Client: The target is a bacterial IS200/IS605 family transposase.

Target sequence: MHSFTGCLVHCVWSTKNRETCLSPDLRERLWPYLGGIAKRNQMKTLAIGGASDHVHILLSLPATSSVAKAMQLLKGNSSKWIREIFPTMHSFGWQALAQNKESLICRVRQLYGGT

Starting minibinder: SDFDEFLDFLQNAEDYGYSKKATLDFARKALKQVNERAPNDTPVVIVIYALDGIRVLTLTAKEYMKALIKALEAQ

Predicted starting complex, target first:
Amino acid sequence: MHSFTGCLVHCVWSTKNRETCLSPDLRERLWPYLGGIAKRNQMKTLAIGGASDHVHILLSLPATSSVAKAMQLLKGNSSKWIREIFPTMHSFGWQALAQNKESLICRVRQLYGGT
Amino acid sequence: SDFDEFLDFLQNAEDYGYSKKATLDFARKALKQVNERAPNDTPVVIVIYALDGIRVLTLTAKEYMKALIKALEAQ
């Protein structure tokens, strides 16, 4: 098996309070930036999309990576980049995840053979 | 099922526009990439970060994207 090893992950997340602040110009730069974050971290992006208030991404994760880590890297680095680069976005944030961390880790381990 | 729960989320989200048109556009792009690059038996996991959710499906990525497209087009 040489194309992909394991499972694809469809991730969906929103801006803080679903604020409709992701303009078309911002998204045109943000999607490639997310792809760059993924590539630097041995993840492959198959598709990126969304609207003014949210993001969709379809990812292939390496066996050594978890969904929780992938989301931390994508959301954390992109929010920092948005705040630094766009003049009106100094207070930008993604919606925080209130999650059962153990459940998320367990499901990814079952699919990818663990981390 | 977990897929049905995801569809209910899309339809009952406080902002229905959160997902339908954007999700459909995304799903069509994703299906093209899955068809071109992923083995047919590749499974998929859904992570809905805004709803504190992860969903594990018995569907392949191809089956999932097709089902999502079909469900959204029927609405």
């Amino acid at each position: 098996m040489h194309s992909f090893t394991g499972c694809l992950v469809h991730c969906v997340w929103s801006t803080k309070n679903r604020e409709t602040c992701l303009s078309p110009d911002l998204r045109e730069r943000l999607w490639p930036y997310l792809g760059g974050i993924a590539k630097r971290n041995q993840m492959k992006t198959l598709a990126i999309g969304g609207a003014s208030d949210h993001v969709h991404i379809l990812l292939s994760l390496p066996a050594t990576s978890s969904v929780a880590k992938a989301m931390q890297l994508l959301k954390g680095n992109s929010s920092k980049w948005i705040r630094e680069i766009f003049p009106t976005m100094h207070s930008f944030g993604w919606q925080a995840l209130a999650q059962n961390k153990e459940s998320l880790i367990c499901r990814v381990r079952q699919l990818y053979g663990g981390t | 099922s977990d897929f049905d729960e995801f569809l209910d989320f899309l339809q009952n989200a406080e902002d229905y526009g959160y997902s339908k048109k954007a999700t459909l556009d995304f799903a069509r792009k994703a299906l093209k990439q899955v068809n071109e690059r992923a083995p047919n038996d590749t499974p998929v996991v859904i992570v809905i970060y805004a709803l504190d959710g992860i969903r594990v499906l018995t569907l392949t990525a191809k089956e999932y994207m097709k089902a999502l497209i079909k469900a959204l087009e029927a609405q």

Consultant: Every structure and binding outcome discussed here is computed rather than measured.

Client: What affinity change is expected from the binder edits Ala13→Trp and Val45→Ile together?

Consultant: An increase, so this mutant becomes the current lead. Loop residue Ala13 only grazes target Arg18, whereas tryptophan rests against target Val12, Ser14 and His54. In strand 1, Ile45 keeps valine's contact with target Cys7 and backbone hydrogen bond to Leu8, but loses Leu111 and the bond to His10. The binder also shifts, and neither edit can be credited alone.

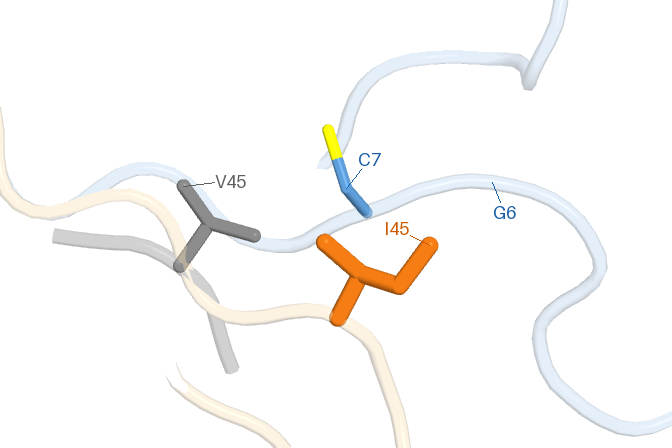
Val45→Ile, with the old binder laid onto the new pose, the old side chain gray, the new one orange, and target Gly6 and Cys7 blue. Each close-up shows one of several predicted models, with close polar atoms joined by dashes; the discussion ignores those that don't recur across predictions.

Client: True or false: the Tyr64→Leu mutant is predicted to bind less tightly than the current lead.

Consultant: True. Tyr64, in helix 3, lies against target His10 and hydrogen-bonds to it. Leucine has neither ring nor hydroxyl and hardly reaches that histidine, which probably explains the loss.

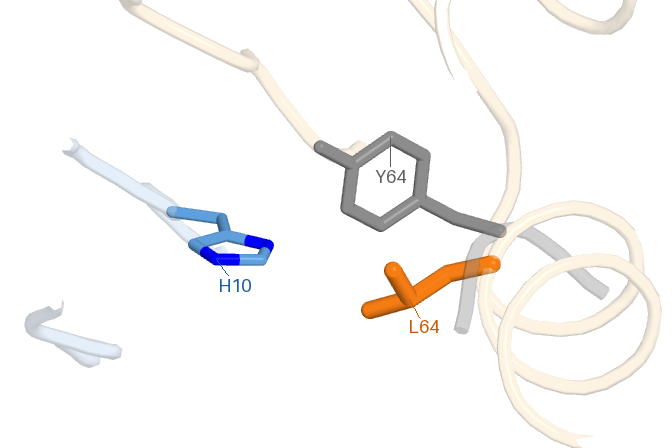
Tyr64→Leu beside target His10.

Client: Describe how Gln33→Arg binds compared with the current lead.

Consultant: About equally, by prediction. Both side chains reach from helix 2 to target Leu46. Arginine adds a hydrogen bond to that residue's backbone, without evident benefit, so Gln33 stays.

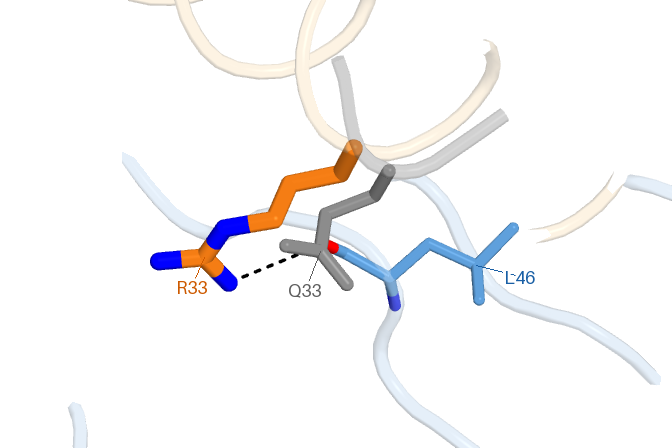
Gln33→Arg beside target Leu46.

Client: Is Asp52→Tyr with Tyr64→Asp predicted to be an improvement?

Consultant: No, a large step backward. In the current lead, loop residue Asp52 brushes target Leu97 and Tyr64 holds target His10. The mutant cannot be placed reliably on the target, so its contacts are unknown. Losing Tyr64 is a plausible cause, given the leucine result, but Tyr52 may contribute.

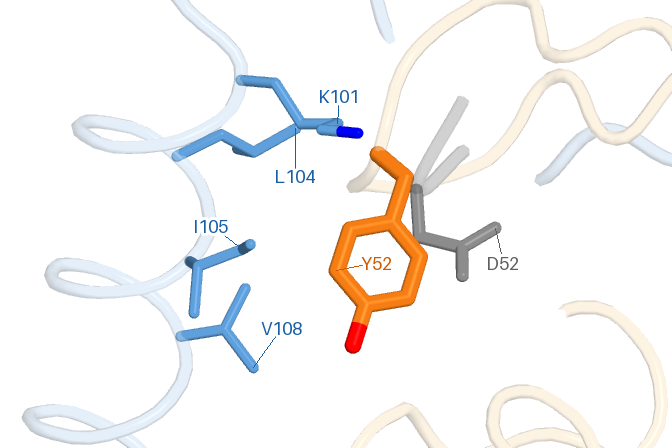
Asp52→Tyr with target Lys101, Leu104, Ile105 and Val108.

Client: Would Glu5→Gln with Ile45→Gln bind less well than the current lead?

Consultant: No, it is expected to bind about as well, and neither edit is kept. Position 5, in helix 1, has no lasting target contact either way. Gln45 gives up isoleucine's contact with target Cys7 but preserves the hydrogen bond to Leu8, which uses only backbone atoms.

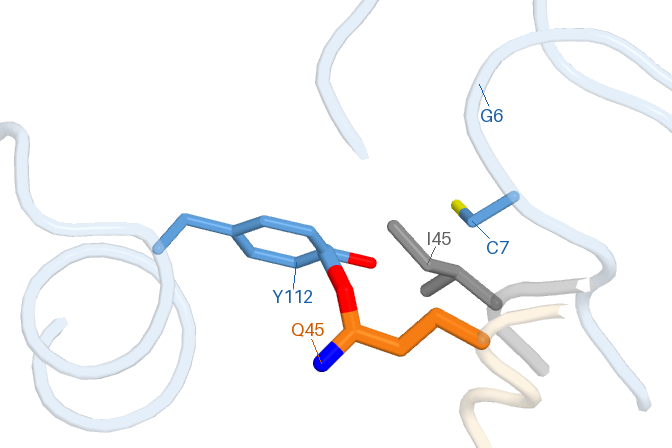
Ile45→Gln with target Gly6, Cys7 and Tyr112.

Client: What's the binding verdict on Ala30→Ser?

Consultant: Unfavorable: weaker predicted binding. Either residue at this helix 2 position only skims target Ala47 and Leu58, though the binder shifts. A hydroxyl may suit these nonpolar neighbors poorly, and serine generally supports a helix less well than alanine.

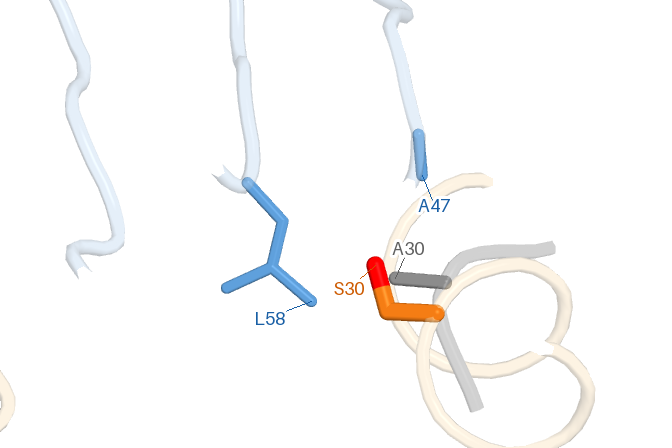
Ala30→Ser near target Ala47 and Leu58.

Client: What is the expected affinity change for Val34→Thr?

Consultant: A decrease. This helix 2 residue sits at the fringe of target Leu46 and Leu58 before and after. Threonine has roughly valine's shape but replaces a methyl with a hydroxyl, so polarity beside those leucines may be the cost. The binder also moves, and its Val47 loses a backbone hydrogen bond to target Leu8.

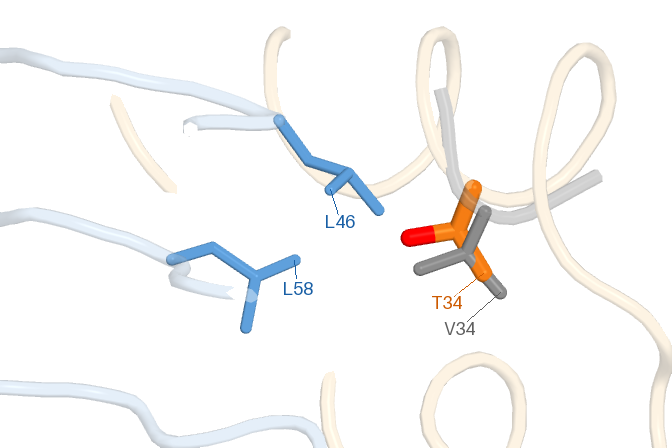
Val34→Thr near target Leu46 and Leu58.

Client: True or false: Gly53→Asp binds less tightly than the current lead.

Consultant: False; modelled binding is roughly equal, and glycine stays. In strand 2, Gly53 brushes target Leu97, while aspartate brushes target Lys101 as the binder shifts. The opposite charges form no steady salt bridge.

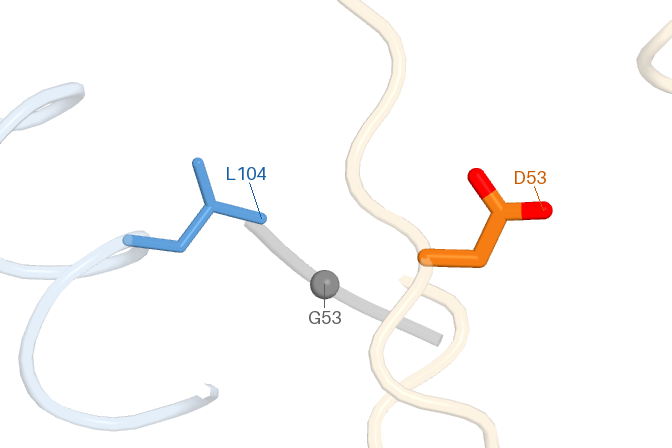
Gly53→Asp with target Leu104.

Client: How does Ala30→Val compare with the current lead?

Consultant: It is predicted to bind more weakly. Valine makes firmer contact with target Leu58 than alanine does, but the binder shifts, and its Gln33 and Arg37 come away from target Leu46. Since serine also loses, this spot seems to favor a small, nonpolar helix former.

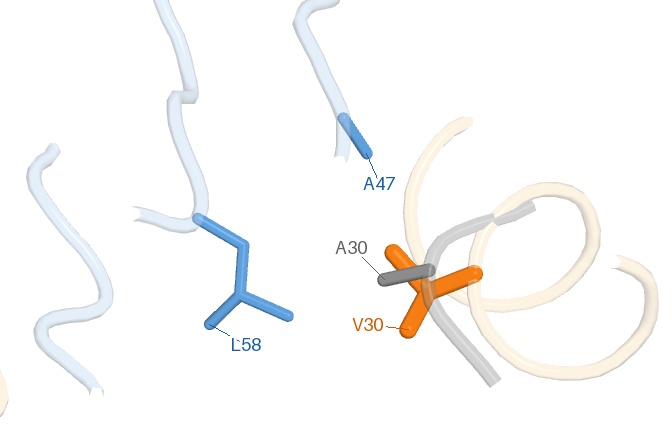
Ala30→Val near target Ala47 and Leu58.

Client: Is Phe26→Tyr predicted to improve on the current lead?

Consultant: No, it is a step backward. From helix 2, Phe26 nestles among target His10, Ala47, Ile48, His56, Ile57 and Leu58. Tyrosine keeps these, adds Gly49 and hydrogen-bonds to His10. However, binder Arg37 leaves target Leu46, and binder Val47 loses its backbone bond to target Leu8. Accommodating the hydroxyl may cost more than its bond repays.

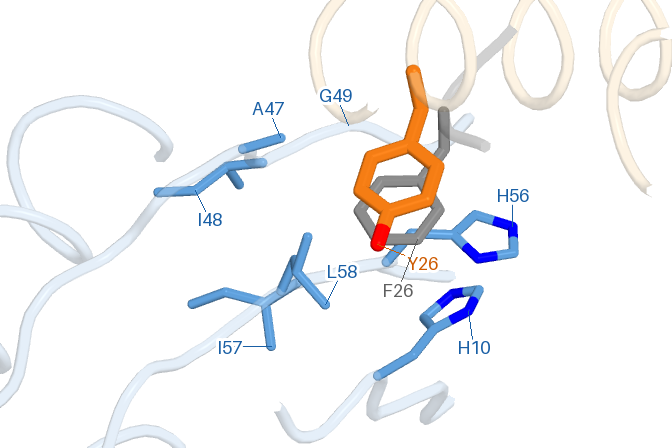
Phe26→Tyr among target His10, Ala47, Ile48, Gly49, His56, Ile57 and Leu58.

Client: Would Ala22→Leu with Gln33→Ala bind less well?

Consultant: Yes, less well, by prediction. Both edits lie in helix 2. Leu22 presses on target Gly50 and Ala51, which Ala22 scarcely reaches, and Ala33 retains glutamine's contact with target Leu46. The binder shifts, and strand 1 loses backbone bonds to target Leu8 and His10. Leucine's bulk could be responsible, but the edits aren't separated.

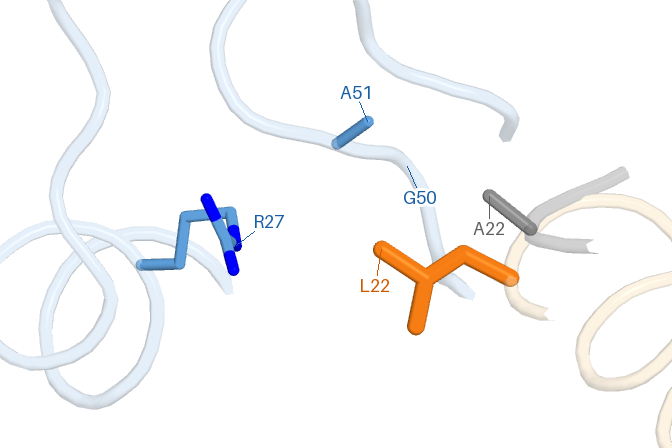
Ala22→Leu with target Arg27, Gly50 and Ala51.

Client: What's the verdict on Ala38→Arg?

Consultant: Indifferent: no real change in computed binding. This loop position trades contact with target Phe4 for contact with target Leu8, apparently an even exchange. Alanine stays.

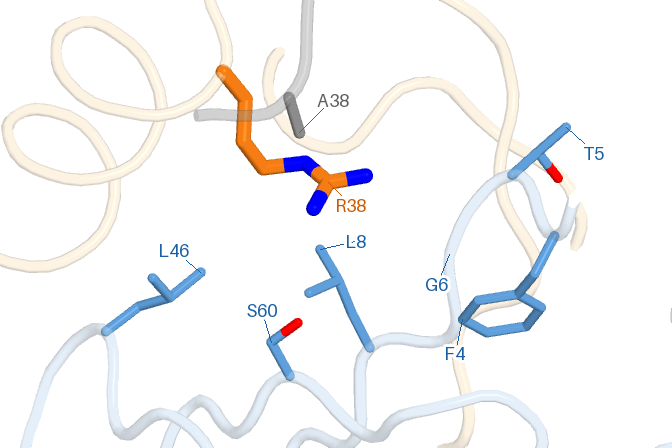
Ala38→Arg with target residues including Phe4, Leu8 and Leu46.

Client: What affinity change is expected for Tyr64→His?

Consultant: A decrease. Histidine still hydrogen-bonds to target His10 but loses tyrosine's close packing there, and the binder shifts. Taken with the leucine mutant, this suggests that the site rewards a larger ring able to pack and bond at once.

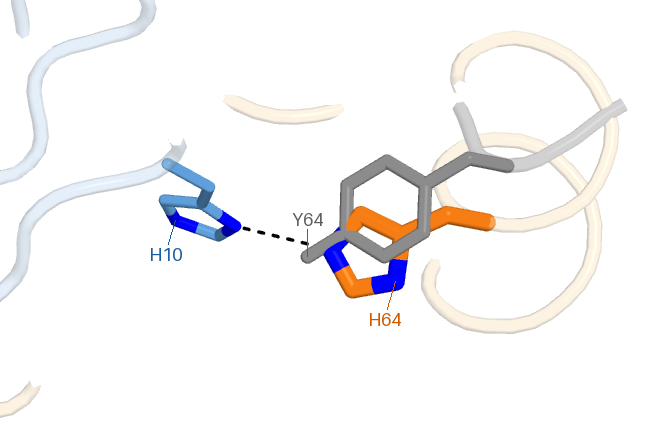
Tyr64→His beside target His10.

Client: True or false: Thr23→Ile binds less tightly than the current lead.

Consultant: True, according to the prediction. Thr23, in helix 2, lightly touches target His54 and His56. Isoleucine leans on His56, but the binder repositions, drawing its Trp13 off target Val12 and its Arg37 off target Lys44 and Leu46. A larger, nonpolar side chain may disturb how the helix sits.

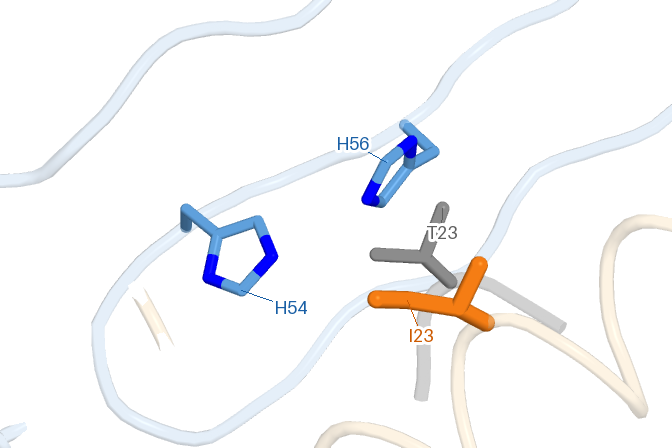
Thr23→Ile near target His54 and His56.

Client: Describe how Asn35→Ile binds compared with the current lead.

Consultant: It is predicted to bind more tightly and becomes the current lead. Neither residue at this helix 2 position contacts the target consistently, so the effect seems indirect. As the binder resettles, its Phe9 meets target Val12 and His56, and its Tyr16 backbone bonds to target Arg18. Meanwhile, binder Trp13 leaves target Val12, and binder Ile45 leaves target Cys7.

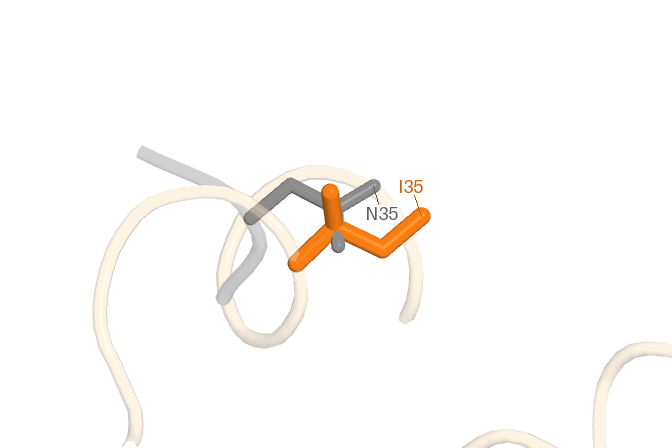
Asn35→Ile, with no target residue close enough to draw.

Client: Is Thr58→Val predicted to improve on that?

Consultant: No, it is roughly equal, so threonine stays. Thr58, in strand 2, has no stable target contact, while valine reaches target Leu111. That nonpolar pairing seems too minor to matter.

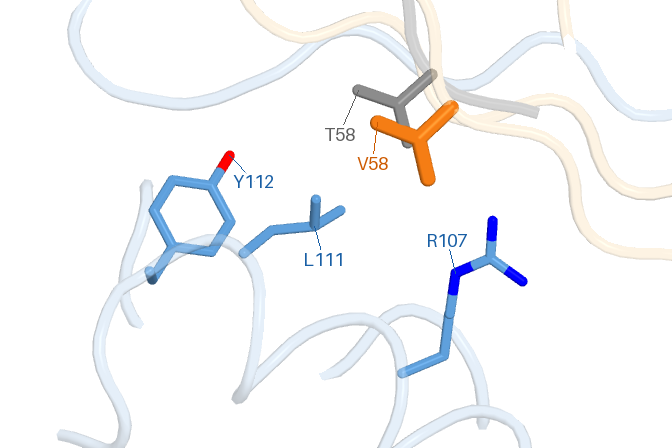
Thr58→Val with target Arg107, Leu111 and Tyr112.

Client: Would Ile45→Phe with Tyr49→Lys bind less well?

Consultant: No, predicted binding is about the same, and neither edit is kept. Both strand 1 positions retain their backbone bonds, to target Leu8, His10 and Val12. Phe45 adds packing against target Cys7, Val9, Leu111 and Tyr112. Lys49 loses tyrosine's contacts with target Cys11, Trp13, Met71 and Lys75, keeps Leu97, and bonds through its backbone to Arg18. A gain and a loss may cancel.

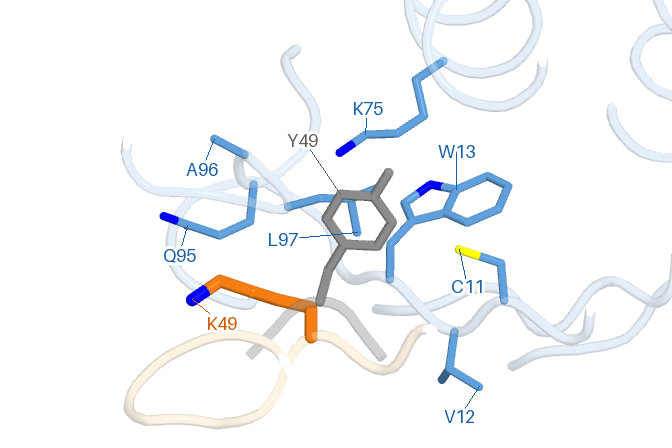
Tyr49→Lys with target residues including Cys11, Val12, Trp13, Lys75 and Leu97.

Client: What's the binding verdict on Phe3→Tyr?

Consultant: Indifferent: no real change is predicted. Neither ring at this helix 1 position steadily engages the target, so the hydroxyl has no partner there. Phe3 stays.

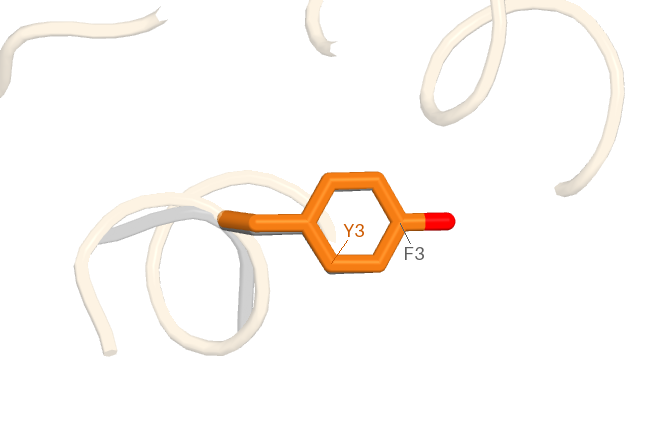
Phe3→Tyr, with no target residue near enough to show.

Client: What is the expected affinity change for Trp13→Pro?

Consultant: An increase, making this mutant the current lead. By now Trp13 has no persistent target contact, and proline has none either. Binder Leu51 gains contact with target Arg18 while binder Tyr16 and Tyr18 lose theirs, and binder Phe9 leaves target His56. These contacts don't explain the gain; proline may stiffen the loop in a useful shape.

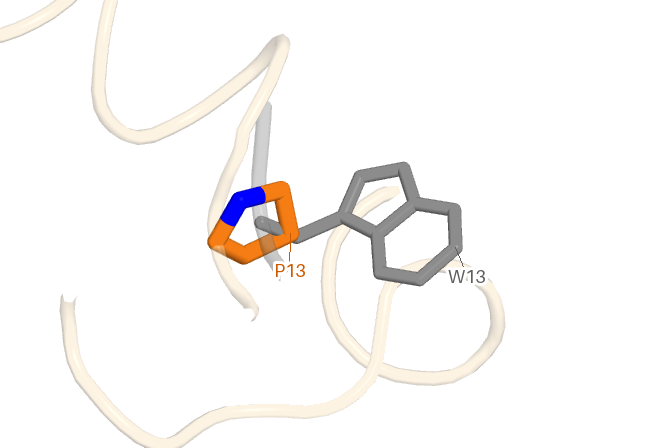
Trp13→Pro, with no target residue within drawing range.

Client: Which design is best overall?

Consultant: The one carrying Ala13→Pro, Asn35→Ile and Val45→Ile relative to the start. It is predicted to bind far better than the starting design, and its interface is modelled with confidence.

Final sequence: SDFDEFLDFLQNPEDYGYSKKATLDFARKALKQVIERAPNDTPVIIVIYALDGIRVLTLTAKEYMKALIKALEAQ

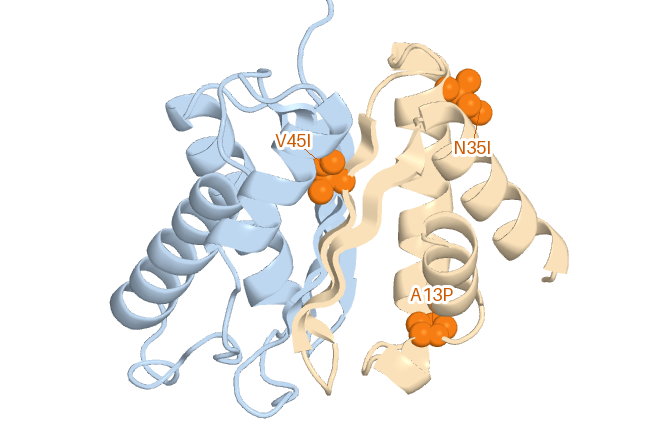
The final complex, with the target pale blue, the binder pale orange and the side chains that differ from the start as orange spheres.

Client: What does this target want from a binder?

Consultant: The predictions favor a strand that pairs with the target's own: binder Pro43, Ile45, Val47 and Tyr49 make backbone hydrogen bonds along target Leu8, His10 and Val12. Side chains at 45 and 49 seem to have some latitude, though that evidence comes only from paired edits.

Beside the strand, they favor particular aromatic residues: phenylalanine at binder position 26, in the patch around target Ile48, His56 and Leu58, and tyrosine at 64, both packing against and bonding to target His10. Binder Tyr18 covers target Val12, Trp13, Ser14 and His54, although no mutant tests it. Along helix 2, threonine is preferred at 23, small nonpolar alanine at 30 and nonpolar valine at 34. Away from direct contact, Ile35 and Pro13 each improve predicted binding, perhaps by shaping the binder.

They argue against smaller replacements for Tyr64, added hydroxyls at 26, 30 or 34, and extra bulk at 23 or 30. A new local contact often comes with losses elsewhere, so judge each edit by how the whole binder sits.